Substitutions in an antibody Fv modelled against a MaoC-like protein

The target is a MaoC-like domain-containing protein from Actinomycetes. Its site consists mainly of strands, where charged side chains lie among hydrophobic ones.

Target sequence: MSTSEITPGYTIPSFVVDPVDGEHIRQIALILDDPNPIHFDLHAVAAAGMGDREINQGGSTMAYIIDMITSWAGTRSALQRIKCRFRDNVRAGDVVTAGGTVLEVTGGGDNRRALCEVWVDRGDGTRVIDGTVVVAIPEE

Starting Fv: VH: QVQLVQSGAEVKKPGASVKVSCKAFGYTFTEYFMHWVRQAPGQGLEWVGWILPSNGITRYAQKFQGRVTMTRDTSISTAYMELSRLRSDDTAVYYCARNSNFGGDDYLDYWGQGTMVTVSS VL: DIQMTQSPSSVSASVGDRVTIACQASQSVDFYVNWYQQRPGKAPQLLIYKASTLASGVPSRFSGSGSGTDFTLTINSLQPEDFATYYCQQDLTLDLTFGGGTKLEIK

A model of the two together, with the target as the first chain:
């Protein structure tokens, strides 16, 4: 990525998941040792009044933002902070798009950083997560 | 020795506008968000919005959208808040407050002394 | 919009008392809650950030705790200068939200 082009107002290349995979939600629940059945048990989802498809973990929804940033920056270590509010659920079968814009660039040389606003939207236009990240964008 | 110094008290009639200034000392003005927060007499703190002094980007609380304008003059390290179409319930002390830095949290570490704006007939 | 609800709205206490003030967020704010002290006729001052970290120069009789939706500010062994109004504030989002305040009065 050419970091000289990264200035306030810059649009981060979007990251699309089409569709969210129910088996992946279940696999993440196992990896995190998350016993909450809404991630893998459709009867529990229905009993909780949450519809008829598996509910994404908050960490998995935030991971779409992390994937967008790491694809954009080219390395995971560029992401220095993530700070997000969860607004709504993501379910198996949803199409989601992560997006972001640069608000401000500070520092110089190896210490150059971008403060970015970031979000994830469902295909129906619902914002499911929003927040900010700090991304290292050292001068080339 | 960070210091924020605001303009003096204002008395206005309903329908007028007011512009409050906040001059920053002791730090690099363009490196920190500047927030505006108001407090009506006997009431709590209410966030009005922020400005990024480096580029002039702003964000306003929905309640003030369309009536507030925040600006800055980086040559004199001064932020401004203008509130138009004043009503009696805009009577308040208006504070400027500096956000912490980008790498940290978004807490307000230094506050101006406040500017009393009184709106009365 | 994240709502911050403080309780009680006021409390009367004596010098030397221990006082606890509560703040509840309408949704999880993780640990992104800050506390401010406002003495009568003065601007607010930062007291605690990240729920539990004391700001520079703040006496150790102040402490904060909590995460998610429920947060507390505790003042051990009240001093005369501690009679003030206390505000919580979330900064999970760039659009900041303050609690309604808790007035601590001498009695």

Numbering is sequential along each chain and follows no antibody scheme. At the start, the heavy chain covers target L103, E104 and L115 and reaches R81, K83 and E117, while the light chain lies mostly along target K83 to R85. All structures and outcomes come from computation, with no experimental measurement.

1. The first variant changes T to N at position 30 and D to H at position 105, in heavy CDR-H1 and CDR-H3. Predicted affinity falls sharply relative to the start. Heavy T30 originally grazes target E104, and D105 grazes target R81 and K83. The variant cannot be placed reliably, so its contacts are unknown. Losing an acid near basic residues may matter, but neither substitution is tested alone.

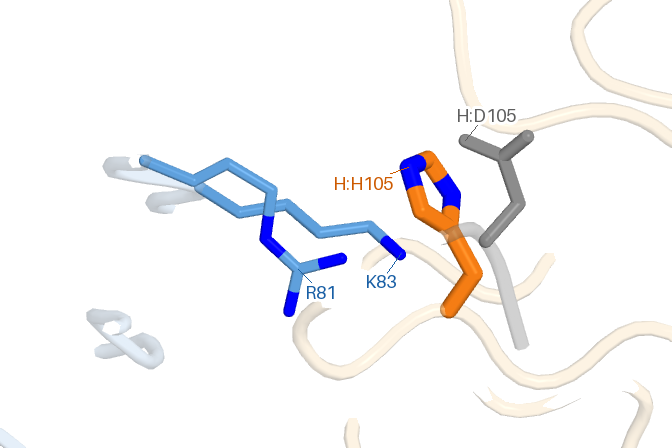
Heavy D to H at position 105, overlaid on the earlier pose near target R81 and K83, with the old side chain gray, the new orange and target residues blue. The close-ups each come from a single predicted structure, whose polar contacts are dashed; the description keeps to bonds found in a majority of the models.

2. F to W at position 102 in heavy CDR-H3 accompanies L to W at position 92 in light CDR-L3. The predicted effect is strongly negative against the start. Heavy F102 rests against target E104, T106 and L115, and light L92 against target K83, C84 and R85. The larger indole rings may not fit, although there is no dependable model of the complex to show this.

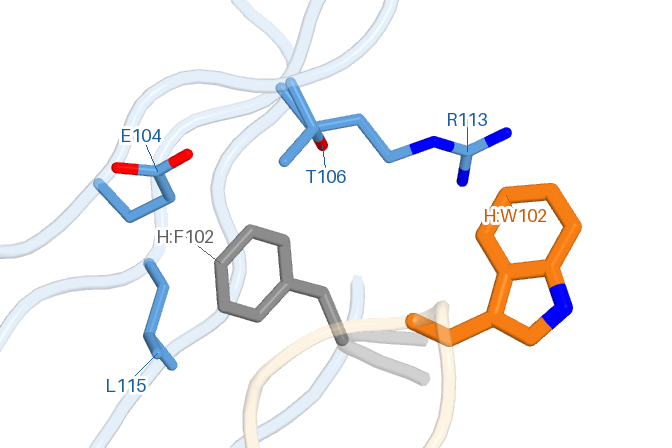
Heavy F to W at position 102, with target E104, T106, R113 and L115.

3. A single substitution, L to I at position 52, alters heavy CDR-H2. Computed binding goes up. Both isomers lie against target L103 and E104, so branching nearer the backbone may act by adjusting the surrounding fit. Heavy N55 now meets target P8, and heavy G103 and G104 gain backbone hydrogen bonds to target R81 and K83, respectively. Heavy D106 and light D91 lose their salt bridges to target K83. This variant becomes the best design so far.

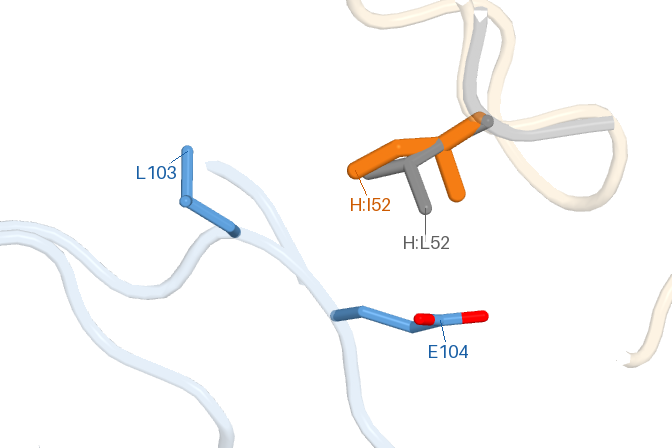
Heavy L to I at position 52, beside target L103 and E104.

4. Heavy CDR-H3 receives G to E at position 104. Predicted affinity is essentially unchanged, and glycine stays. Its backbone hydrogen bond to target K83 gives way to a glancing contact between glutamate and target R81, while heavy D105 loses its salt bridge to R81. An acid placed near basic residues does not necessarily pair with them.

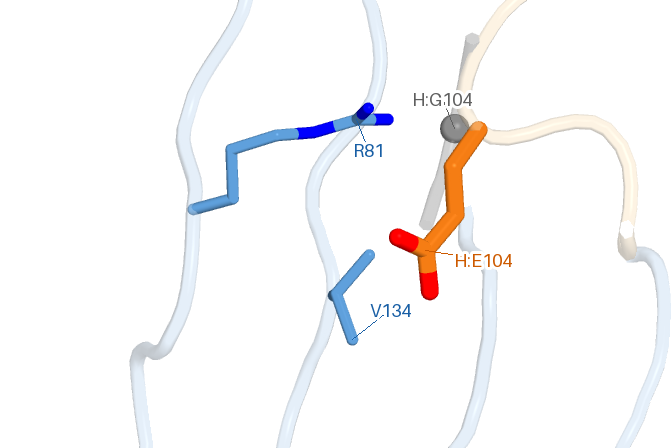
Heavy G to E at position 104, with target R81 and V134.

5. This variant combines R to Y at position 59 in heavy CDR-H2 with Y to T at position 32 in light CDR-L1. Computed binding goes far down from the best design so far. There, heavy R59 forms a salt bridge with target E117, and light Y32 lies against target K83. No reliable arrangement emerges for the variant, but tyrosine cannot supply arginine's charge, which may contribute.

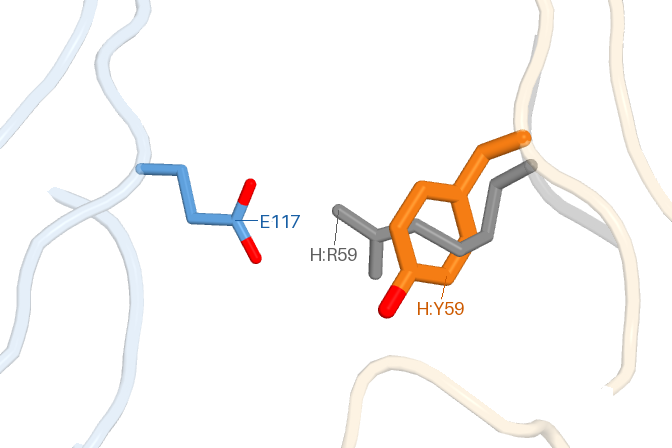
Heavy R to Y at position 59, overlaid on the earlier pose near target E117.

6. The same residues become acids: heavy R to D at position 59 and light Y to E at position 32. The pair is expected to hurt greatly, and the variant's placement is uncertain. Although glutamate could in principle pair with target K83, aspartate would face target E117, plausibly replacing attraction with repulsion.

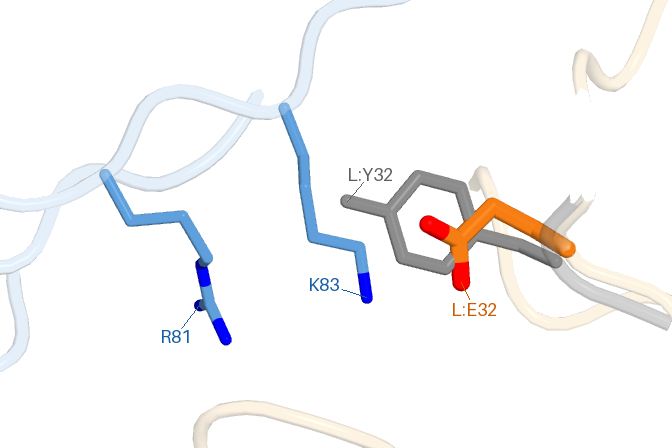
Light Y to E at position 32, overlaid on the earlier pose near target R81 and K83.

7. Heavy F to N at position 102 is paired with light L to Q at position 92. Predicted affinity falls steeply. In the best design so far, heavy F102 contacts target E104, T106, R113 and L115, and light L92 contacts target R85. The new contacts cannot be assigned with confidence, but polar amides probably replace this nonpolar packing poorly.

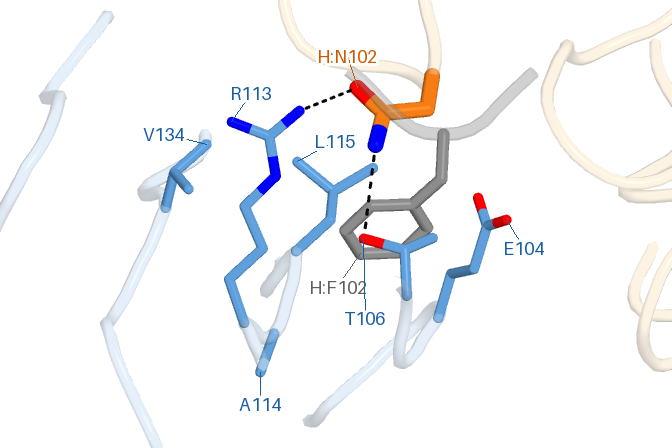
Heavy F to N at position 102, among target E104, T106, R113, A114, L115 and V134.

8. The heavy chain takes F to S at position 33 in CDR-H1 and I to F at position 57 in CDR-H2. The predicted effect is large and negative. Heavy F33 and I57 cover target L115 and L103, respectively. Serine may leave one leucine exposed, or phenylalanine may crowd the other; without a trustworthy structure, both remain possible.

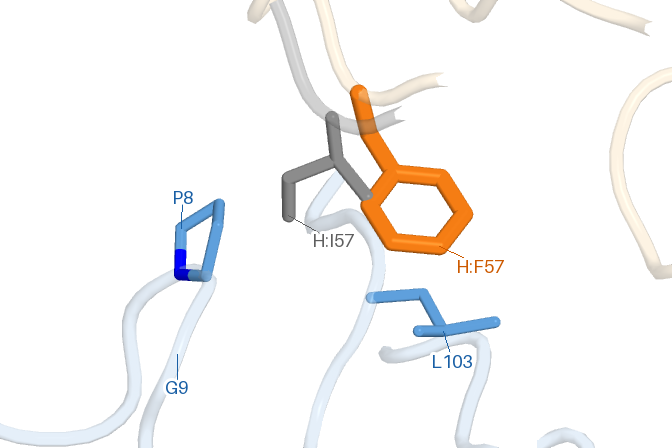
Heavy I to F at position 57, with target P8, G9 and L103.

9. The light chain takes Y to W at position 32 and, in CDR-L3, L to P at position 94. Computed binding goes down. Tryptophan preserves the contact with target K83, and light D91 regains its salt bridge to that lysine. However, where leucine meets target E117 and T132, proline only brushes T132. Lost packing or a constrained backbone could explain the decline.

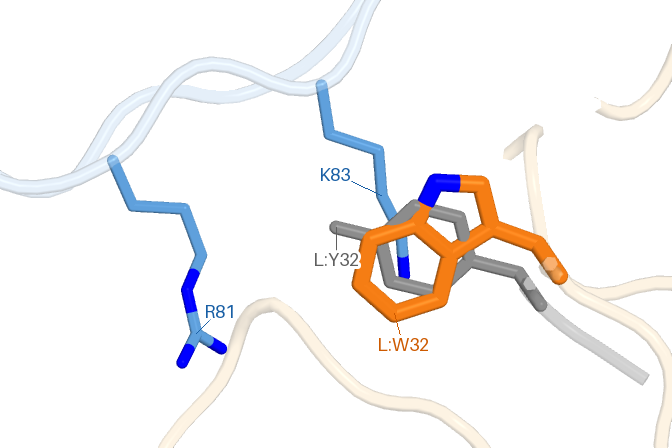
Light Y to W at position 32, beside target R81 and K83.

10. N to I at position 101 in heavy CDR-H3 comes with L to W at position 96 in light CDR-L3. Predicted affinity rises. Neither original residue contacts the target steadily, nor does the tryptophan, and isoleucine only grazes target L115. Heavy D106 gains salt bridges to target R81 and K83, and heavy F102 gains a backbone hydrogen bond to target R113. Meanwhile, heavy G103 and G104 lose their backbone hydrogen bonds and D105 its salt bridge. The benefit may come from a rearranged CDR-H3, and both substitutions are carried forward.

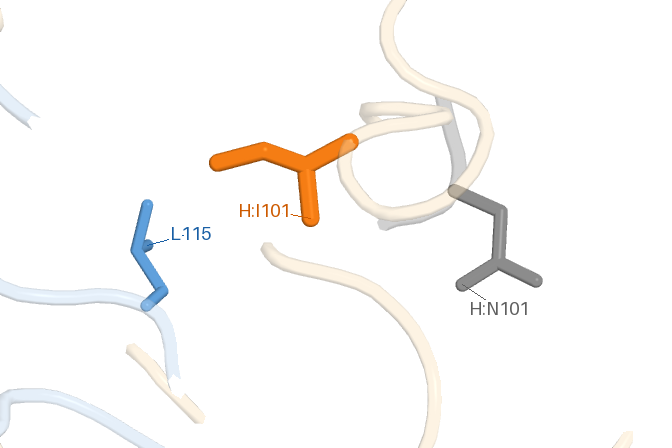
Heavy N to I at position 101, near target L115.

11. Within heavy CDR-H3, S to E at position 100 joins G to L at position 104. Together they are expected to help, and both enter the best design so far. Position 100 has no stable target contact before or after, and leucine, like glycine, only skims target R81. Heavy F102 loses its backbone hydrogen bond to target R113. These contacts do not explain the gain.

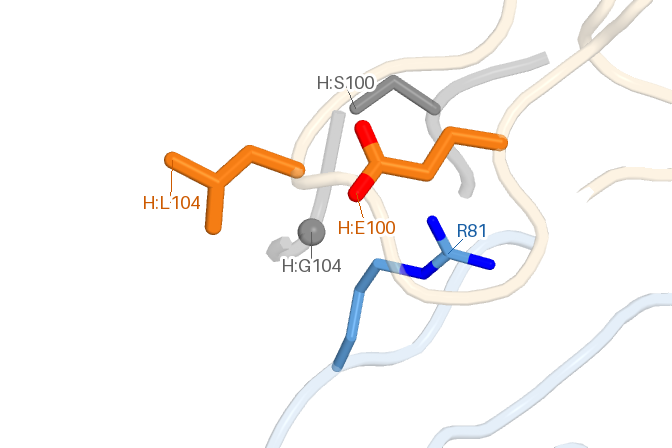
Heavy G to L at position 104 and S to E at position 100, with target R81.

12. Heavy CDR-H2 receives I to H at position 57. Computed binding holds about level, so isoleucine remains. Its packing against target L103 is exchanged for faint histidine contacts with target P8, G9 and L103, suggesting some tolerance here.

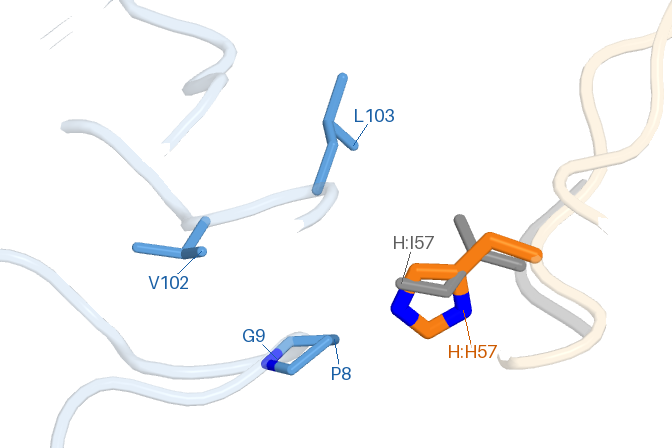
Heavy I to H at position 57, with target P8, G9, V102 and L103.

13. Heavy L to E at position 104 is combined with V to I at position 29 in light CDR-L1. The predicted effect is roughly neutral, and neither is kept. Heavy position 104 still only brushes target R81, and light position 29 still lacks lasting target contact. Light Q27 gains a hydrogen bond to the backbone of target F86, without evident net benefit.

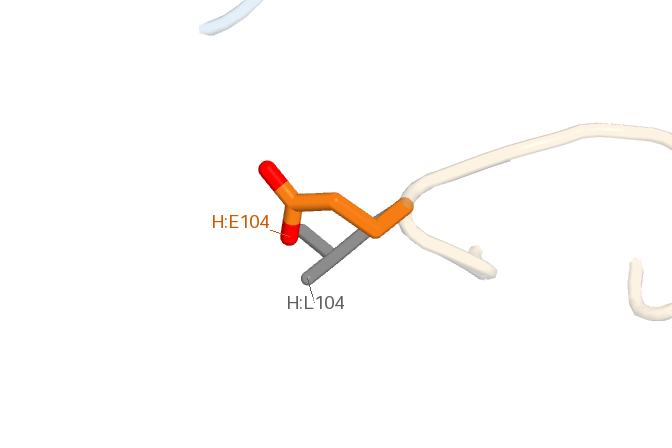
Heavy L to E at position 104, with no target residue near enough to draw.

14. This variant carries only light Y to A at position 32. Predicted affinity stays about the same, and tyrosine is retained. Alanine gives up the contact with target K83, so the ring appears dispensable here. That points toward heavy position 59 in variants 5 and 6, and light position 94 in variant 9, although those were built on an earlier design.

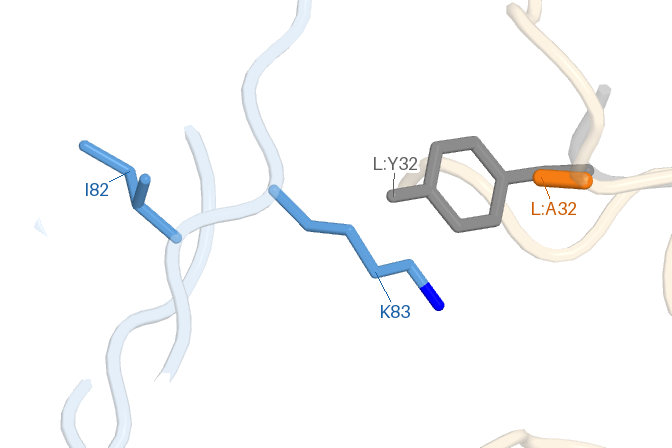
Light Y to A at position 32, beside target I82 and K83.

15. D to G at position 106 in heavy CDR-H3 accompanies light L to F at position 92. Computed binding goes down markedly. Phenylalanine keeps leucine's contacts with target C84 and R85, but glycine loses the salt bridges to target R81 and K83 and scarcely reaches K83. Heavy L104 gains packing against target R81 and V134 and a backbone hydrogen bond to K83. The lost charge is the likelier cause, though it is not isolated.

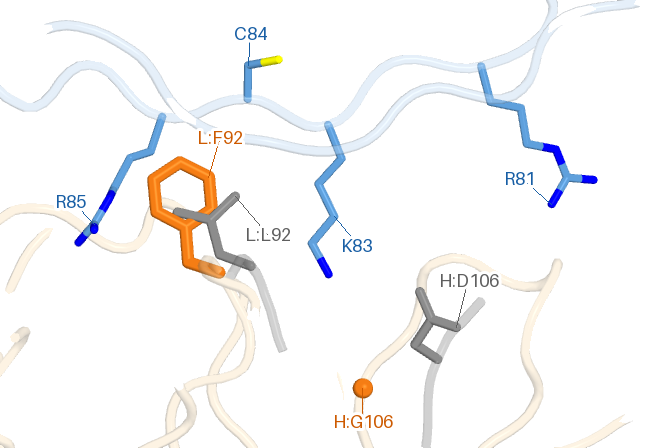
Light L to F at position 92 and heavy D to G at position 106, with target R81, K83, C84 and R85.

Variant 11 ranks best overall, with predicted affinity far above the start. It carries heavy I52, E100, I101 and L104, and light W96.

Final Fv: VH: QVQLVQSGAEVKKPGASVKVSCKAFGYTFTEYFMHWVRQAPGQGLEWVGWIIPSNGITRYAQKFQGRVTMTRDTSISTAYMELSRLRSDDTAVYYCARNEIFGLDDYLDYWGQGTMVTVSS VL: DIQMTQSPSSVSASVGDRVTIACQASQSVDFYVNWYQQRPGKAPQLLIYKASTLASGVPSRFSGSGSGTDFTLTINSLQPEDFATYYCQQDLTLDWTFGGGTKLEIK

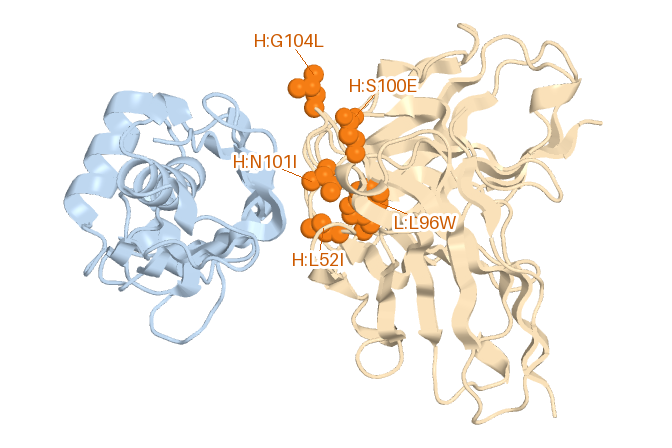
The final complex, with the target pale blue, the binder pale orange and side chains that differ from the start as orange spheres.

The predictions favor nonpolar packing flanked by complementary charges. Heavy F33 and F102 supply aromatic rings over target L115, and heavy position 52 prefers isoleucine to leucine against target L103 and E104, where the small polar heavy S54 and N55 add hydrogen bonds. Light L92 provides aliphatic packing at target C84 and R85, as does light L94 at target L103, E117 and T132. Acidic heavy D106 pairs with target R81 and K83, light D91 with K83, and basic heavy R59 with target E117. Heavy I101 with light W96, and heavy E100 with L104, are favored as pairs.

The models tolerate alanine at light position 32, histidine at heavy 57 and glutamate at heavy 104. They disfavor variants that remove the charge of heavy R59, D105 or D106, put tryptophan or amides at heavy 102 and light 92, combine heavy S33 with F57, or place proline at light 94, though each of these cautions rests on paired substitutions.